Q: The target is a DUF2203 domain-containing protein from Bdellovibrionota, with this sequence: MEPNLDNVRTIYPLNKTKIFRHEEALELVPLLMHISAKTKRDLNVLNSQLGFFKTNSEKAMAIQEKINLSLQAWSDKIRRLGAIPVSLCKVRIPGDEGHYLWEYPESRLYMH

The starting minibinder is: MTLEELKEYLEKSERDDSLAEDIMEFLSKMKKKGIFSKREERIYKRAFKMLARQLGLDDLAEQ

The predicted pose of the binder on its target:
Amino acid sequence: MEPNLDNVRTIYPLNKTKIFRHEEALELVPLLMHISAKTKRDLNVLNSQLGFFKTNSEKAMAIQEKINLSLQAWSDKIRRLGAIPVSLCKVRIPGDEGHYLWEYPESRLYMH
Amino acid sequence: MTLEELKEYLEKSERDDSLAEDIMEFLSKMKKKGIFSKREERIYKRAFKMLARQLGLDDLAEQ
Repeated sequence: MEPNLDNVRTIYPLNKTKIFRHEEALELVPLLMHISAKTKRDLNVLNSQLGFFKTNSEKAMAIQEKINLSLQAWSDKIRRLGAIPVSLCKVRIPGDEGHYLWEYPESRLYMH
Repeated sequence: MTLEELKEYLEKSERDDSLAEDIMEFLSKMKKKGIFSKREERIYKRAFKMLARQLGLDDLAEQ
């Protein structure tokens, strides 16, 4: 069998997760805060708009789809930064001795 | 490359990259603040490297 794999396919796993030291994880928090605050504001607006329409109406369903897309976008951003989205505005950051847990709007990290 | 040059690059490329836009906005807000502590400098530098990496500018990200 001929080895015909480039470095991307052979060396790198599909989920390339950086291991953060404690200081590196803390340095990420302000950016996580910024991104999560924007998503939270967008979702607050969409949820408010959703309340004006009948459940399962076309308008309500369109707003619900926008909510879902906003959550997916937030999750994708968190993953691209090397962290793990757990739920809306709750993030795990891979570390040496386990994962750091961060929750919007806290500025500190917890080890779990 | 400066933050202003990265901003023009992002605008001219017409990339639809909301993460890059978020990081750019974050860096712009920090720069407007003015004087940085050592901790703030590290935060800025890390975010700048992440932005450069998102835009495919790996040489700049290694600064």

A: All structures here are predictions, and every effect on binding comes from a computed interface score rather than an experiment.

Q: What happens with Asp17→Trp, Glu25→Trp and Arg46→Lys in the binder?

A: They are predicted to weaken binding greatly. Loop residue 17 loses its salt bridge to target Arg80, and residue 25 in helix 2 loses its bridge to target Lys38. Lys46 in helix 3 pairs only with target Glu27, whereas arginine also reached Glu24. The binder shifts, perhaps because so many charge pairs go at once.

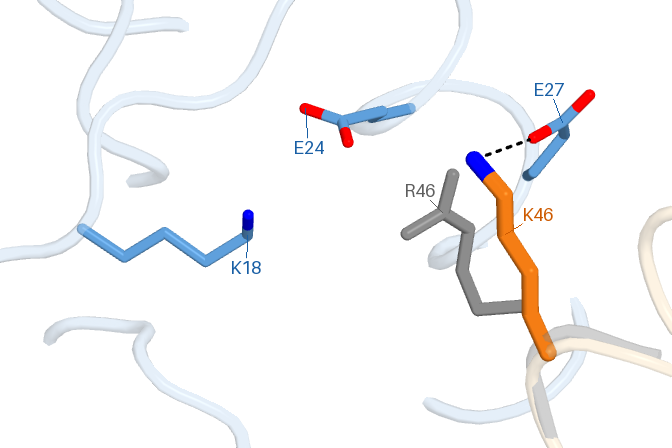
Arg46→Lys beside target Lys18, Glu24 and Glu27, with the old side chain gray, the new one orange and target residues blue. In every panel, a dashed line is a polar contact in that particular model; the text follows the consensus of the predictions, so the two can differ.

Q: What about Asp17→Thr, Leu19→Glu and Asp22→Ser?

A: A large predicted loss, with no reliable placement of the binder. In helix 2, Leu19 lay against target Lys77, Arg80 and Leu81, while Asp22 bridged target Lys38 and Lys77. Charging a packing residue and neutralizing both aspartates could each contribute.

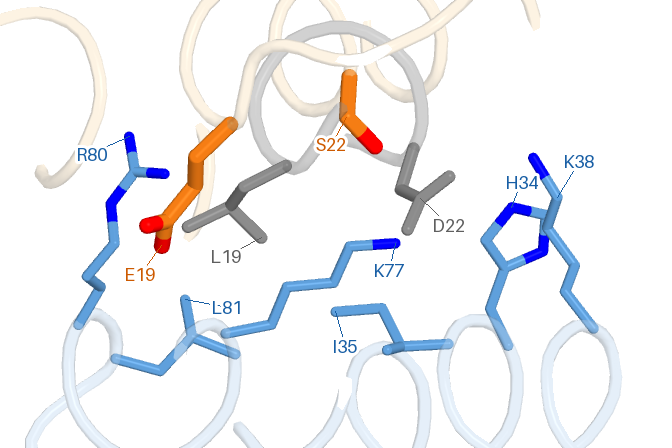
Asp22→Ser and Leu19→Glu, overlaid on the earlier pose near target His34, Lys38, Lys77, Arg80 and Leu81.

Q: And Lys12→Ala, Asp17→Asn and Arg46→Thr?

A: The score is essentially unchanged. Position 12 in helix 1 makes no stable contact. Asn17 and Thr46 give up their salt bridges, while binder Met50 and Gln54 gain packing against target Leu81 and Arg80. Those bridges appear dispensable, or the new packing compensates.

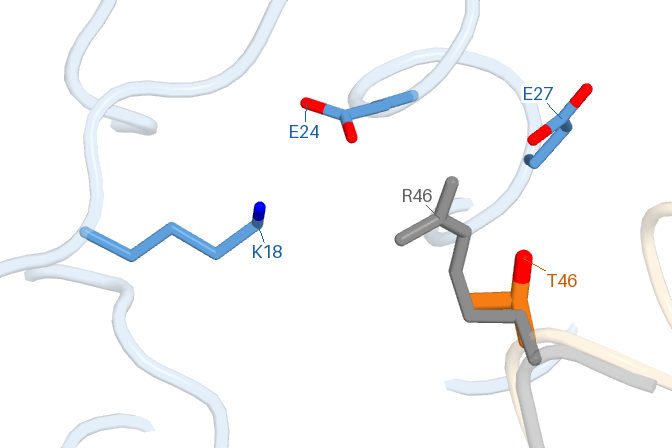
Arg46→Thr near target Lys18, Glu24 and Glu27.

Q: How do Lys29→Ile, Phe36→Asp and Gln54→Glu fare?

A: This candidate is superior by the score and becomes the working design. In helix 3, residue 54 turns a hydrogen bond with target Arg80 into a salt bridge. Ile29 only grazes target His34, where lysine packed, but binder Glu25 gains a hydrogen bond there. Loop residue 36 stays off the interface. The new charge pair is a plausible cause, though it is not isolated.

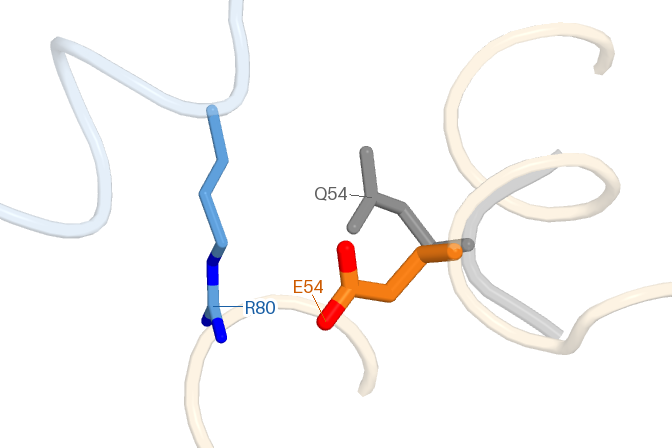
Gln54→Glu with target Arg80.

Q: What do Leu19→Val, Asp22→Phe and Ile23→Ala do?

A: Predicted binding weakens sharply, and no trustworthy pose emerges. Phenylalanine cannot replace aspartate's salt bridges to two target lysines. The smaller side chains probably also reduce packing, at 19 against target Leu81 and at 23 against target Leu31.

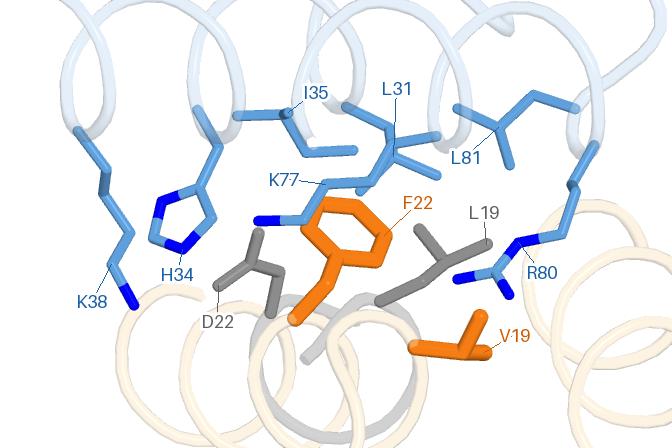
Asp22→Phe and Leu19→Val, overlaid on the earlier pose near target Ile35, Lys38, Lys77 and Leu81.

Q: Suppose the substitutions are Asp22→Asn, Phe26→Met and Ile43→Ala?

A: The result is far inferior by the score. The binder moves, and none of the three holds a stable contact. Asparagine lacks Asp22's charge, methionine lacks the ring that covered target Pro30, Leu31 and His34, and alanine lacks Ile43's reach toward target Glu27 and Pro30.

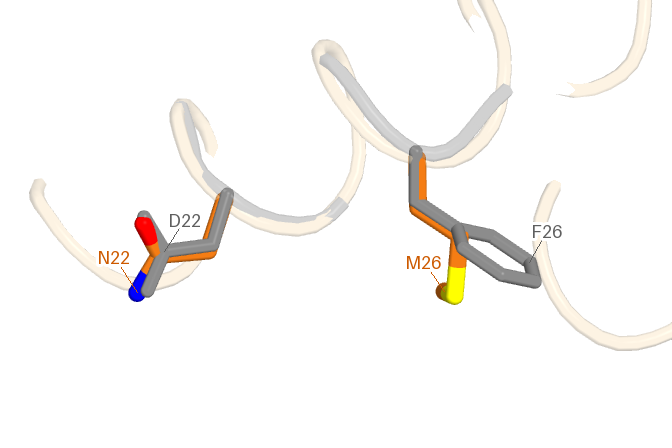
Asp22→Asn and Phe26→Met, with the old binder overlaid on the new pose and no target residue near enough to draw.

Q: What comes of Leu10→Tyr, Glu40→Asp and Met50→His?

A: A predicted gain, making this the working design. Positions 10 and 40 have no lasting target contact before or after. His50, in helix 3, keeps methionine's packing against target Leu81 but loses Leu28. The contacts do not explain the gain.

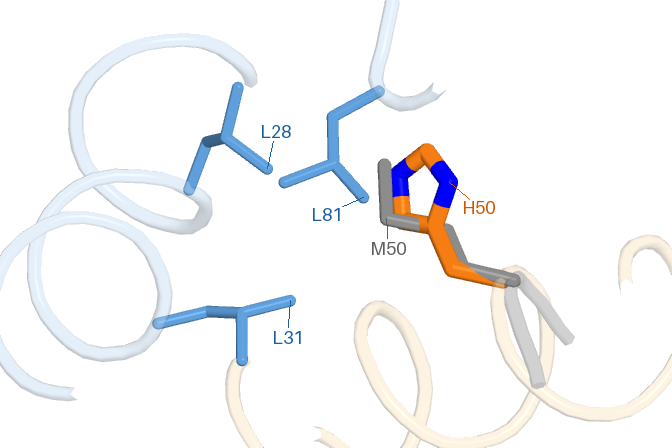
Met50→His near target Leu28, Leu31 and Leu81.

Q: How about Arg15→Ile, Ser18→Ala and Glu62→Ala?

A: Predicted binding holds steady, so the working design stays. Loop position 15 and position 62 in helix 4 lie off the interface, and residue 18 merely brushes target Lys77 in either form.

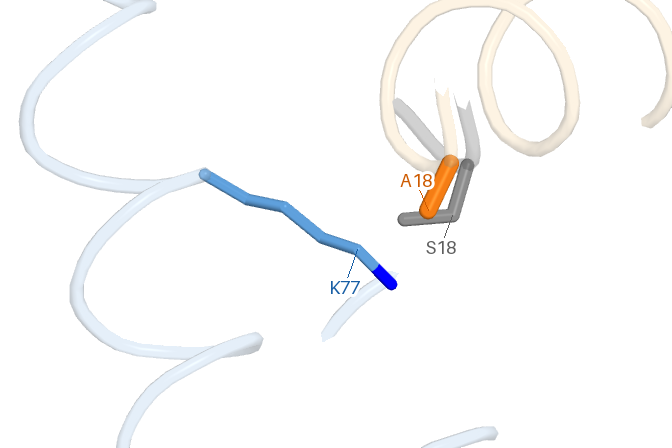
Ser18→Ala beside target Lys77.

Q: And Arg46→Thr with Ala52→Leu and Arg53→Lys?

A: Neither a predicted gain nor a loss. Thr46 retains only packing against target Glu27. It loses both salt bridges but also removes a positive charge near target Lys18, which may offset the cost. Residues 52 and 53 make no stable contact.

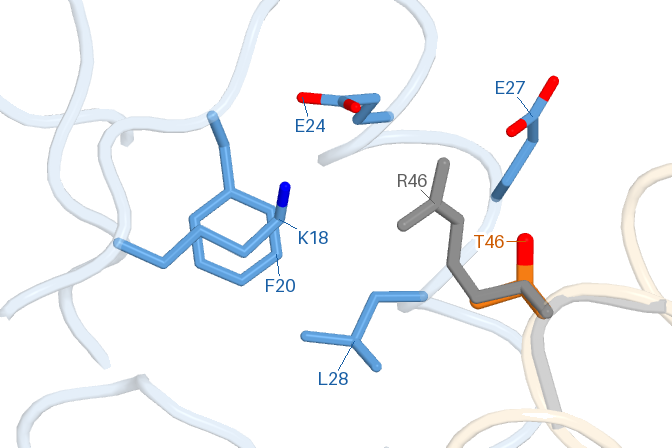
Arg46→Thr near target Lys18, Glu24, Glu27 and Leu28.

Q: What follows from Asp22→Gln, Ile43→Glu and Ala47→Val?

A: Binding is predicted to weaken severely, and the pose is uncertain. Gln22 has no charge to offer the target lysines. Glu43 puts an acid where isoleucine touched target Glu27, inviting repulsion, and Val47 adds bulk where alanine skimmed target Leu31. Their separate effects are unknown.

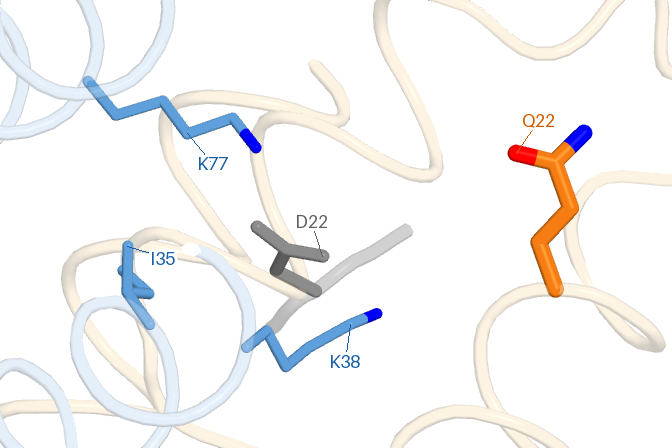
Asp22→Gln, overlaid on the earlier pose near target Ile35, Lys38 and Lys77.

Q: What if Arg46→Thr and Ala52→Leu come with Leu55→Phe?

A: By the score, it is about a tie. Thr46 only grazes target Glu27 and Leu28, and binder Ile43 loses its contact with Glu27. The larger residues at 52 and 55 gain no stable contact, so their extra hydrophobic surface seems to go unused.

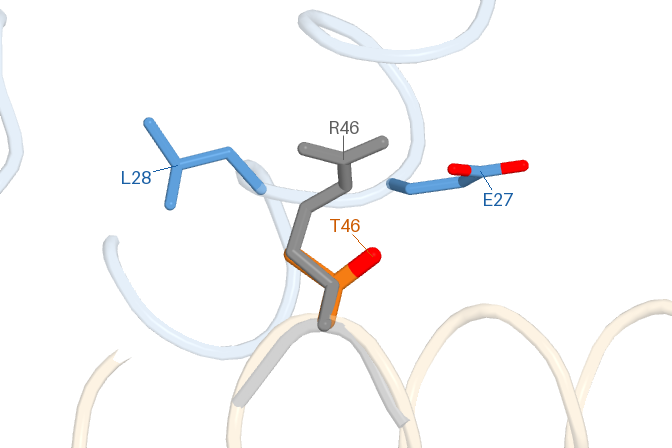
Arg46→Thr near target Glu27 and Leu28, with the old binder overlaid on the new pose.

Q: How do Ile23→Leu, Phe26→Tyr and Arg42→Met compare?

A: They are inferior by the score. Tyr26 preserves the ring's contacts, but Leu23 hardly reaches target Leu31. Met42, in helix 3, still rests against target Glu27 without arginine's salt bridge. The looser packing and lost charge pair are both suspects.

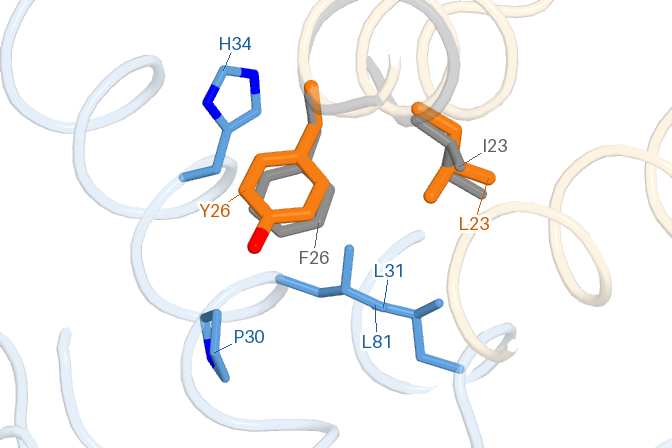
Phe26→Tyr and Ile23→Leu near target Pro30, Leu31, His34 and Leu81.

Q: And Asp17→Met, Phe26→Leu and His50→Gln?

A: They bring a large predicted loss. Met17 loses the bridge to target Arg80, and Gln50 leaves target Leu81. The binder shifts, breaking its Arg42 bridge and bringing its Arg15 near the like-charged Arg80. Leu26 touches the same target residues as phenylalanine, though perhaps less snugly.

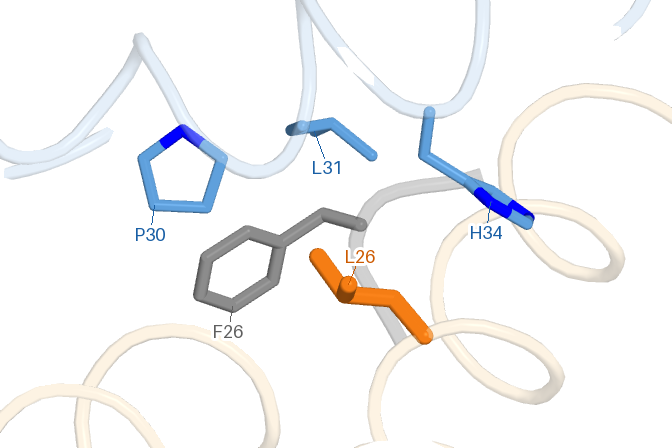
Phe26→Leu near target Pro30, Leu31 and His34, with the old binder overlaid on the new pose.

Q: What about Ser18→Ala, Lys38→Pro and Arg46→Thr?

A: No appreciable change is predicted. Binder position 38, in helix 3, makes no stable contact, and Ala18 still brushes target Lys77. Thr46 again forgoes its salt bridges, further suggesting that they add little overall.

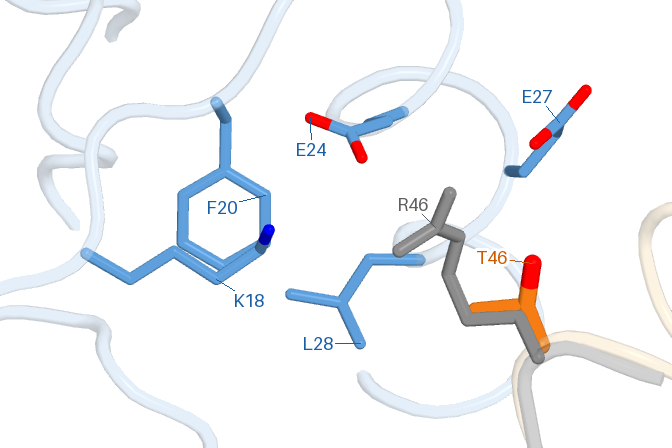
Arg46→Thr beside target Lys18, Phe20, Glu24, Glu27 and Leu28.

Q: What is the effect of Arg15→Lys, Ile29→Ser and His50→Met?

A: The candidate scores level with the working design. Residue 15 stays out of contact, Ser29 drops a marginal touch on target His34, and Met50 regains target Leu28 alongside Leu81. This casts doubt on histidine as the source of the earlier gain.

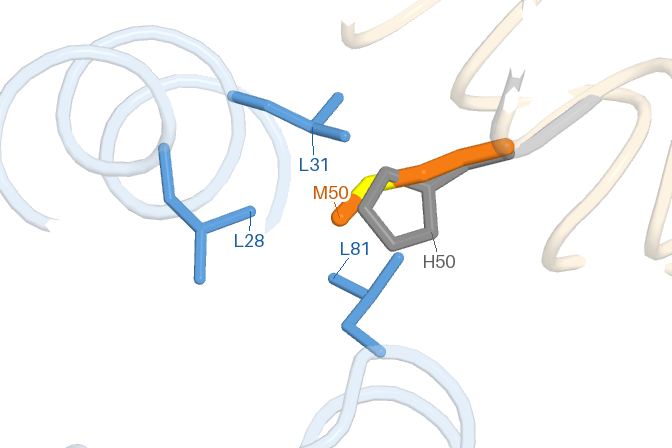
His50→Met near target Leu28, Leu31 and Leu81.

Q: And His50→Met with Ile23→Met and Met24→Ala?

A: That combination is predicted to weaken binding. Met50 makes the contacts it just made without apparent cost, which points toward the other two. Met23 still meets target Leu31 but may fit less well than branched isoleucine. Residue 24 has no stable target contact, although alanine could alter the binder's own packing.

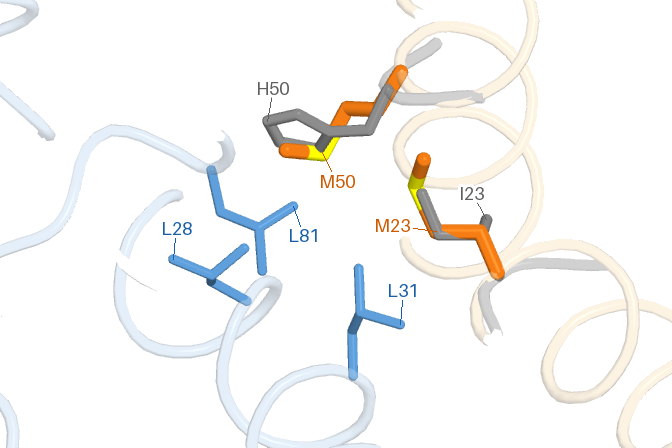
His50→Met and Ile23→Met near target Leu28, Leu31 and Leu81.

Q: How do Ile23→Val, Phe26→Ile and Arg42→Lys fare?

A: Despite their conservative chemistry, they are much inferior by the score. Val23 and Ile26 keep their target partners, but smaller side chains may cover the patch around Leu31 less fully. Lys42 forms no salt bridge with target Glu27, and binder Glu25 stops packing against target His34.

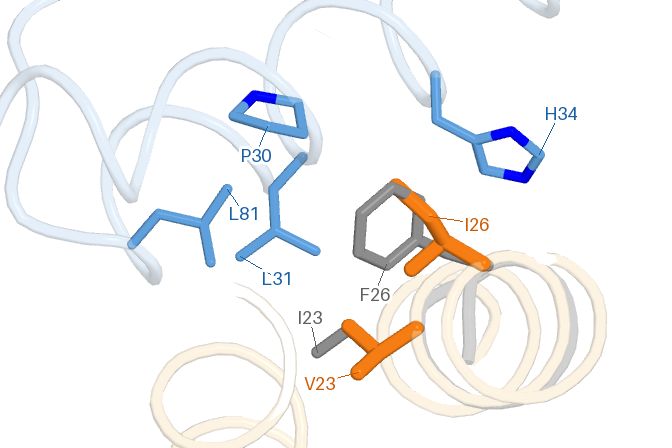
Phe26→Ile and Ile23→Val near target Pro30, Leu31, His34 and Leu81.

Q: What happens with Glu25→Pro, Arg42→Phe and Glu54→Asp?

A: The predicted loss is large. Pro25 abandons the hydrogen bond to target His34 and the bridge to target Lys38, and proline may distort helix 2. Phe42 touches target Glu27 but cannot pair with its charge. Asp54 keeps the bridge to target Arg80, making it the least likely cause.

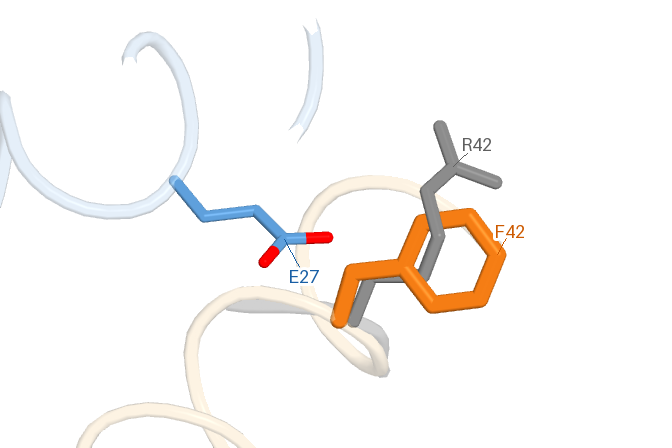
Arg42→Phe beside target Glu27.

Q: And Phe26→Gly, Arg46→Tyr and His50→Trp?

A: Binding is predicted to weaken substantially. Gly26 loses target Pro30 and Leu31 and scarcely touches His34, and glycine tends to destabilize helices. Tyr46 trades its salt bridges for packing that extends to target Leu31, while Trp50 adds target Arg80. The new rings apparently cannot make up for the missing one.

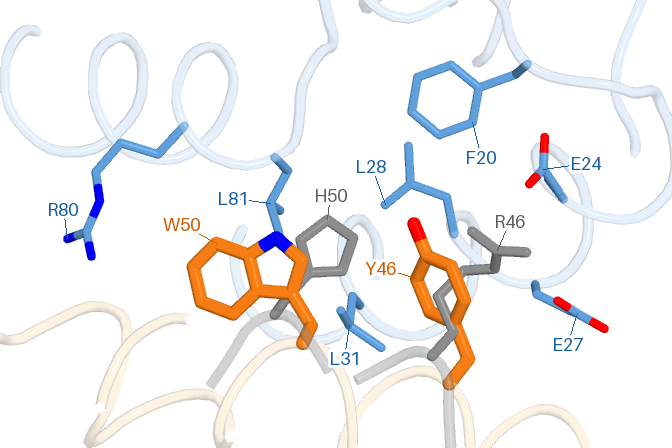
Arg46→Tyr and His50→Trp near target Glu27, Leu28, Leu31, Arg80 and Leu81.

Q: Which design is best overall?

A: The working design carrying Leu10→Tyr, Lys29→Ile, Phe36→Asp, Glu40→Asp, Met50→His and Gln54→Glu. It is superior to the start by the score, and its interface is confidently predicted. Its sequence is: MTLEELKEYYEKSERDDSLAEDIMEFLSIMKKKGIDSKRDERIYKRAFKHLARELGLDDLAEQ

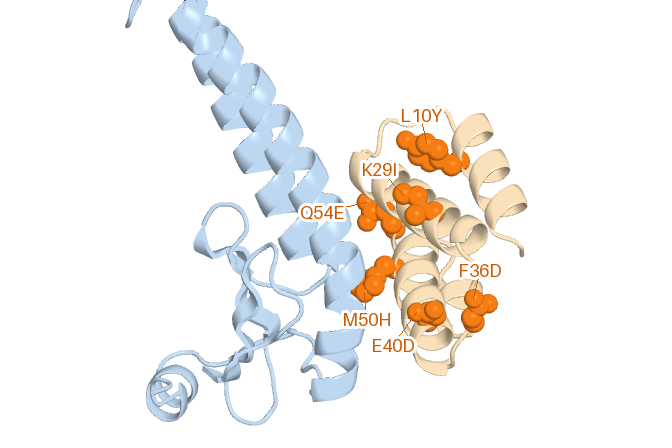
The final complex, with the target pale blue, the binder pale orange and side chains that differ from the start as orange spheres.

Q: What does this target want from a binder?

A: The predictions favor a hydrophobic center flanked by matched charges, though grouped substitutions make each position's role an inference. On binder helix 2, they favor Phe26 over target Pro30, Leu31 and His34, Ile23 against Leu31, and Leu19 against Lys77 and Arg80. On helix 3, Ile43 covers target Glu27 and Pro30, and histidine or methionine at 50 meets Leu81.

The favored charges are Asp22 between target Lys38 and Lys77, Glu25 toward His34 and Lys38, Glu54 toward Arg80, and Arg42 toward Glu27. The bridges from binder Asp17 and Arg46 look more expendable, and several positions off the interface tolerate change.

The predictions argue against neutralizing Asp22, shrinking the side chains at 19, 23 or 26, replacing Arg42, or putting proline or glycine into the binding face of helix 2.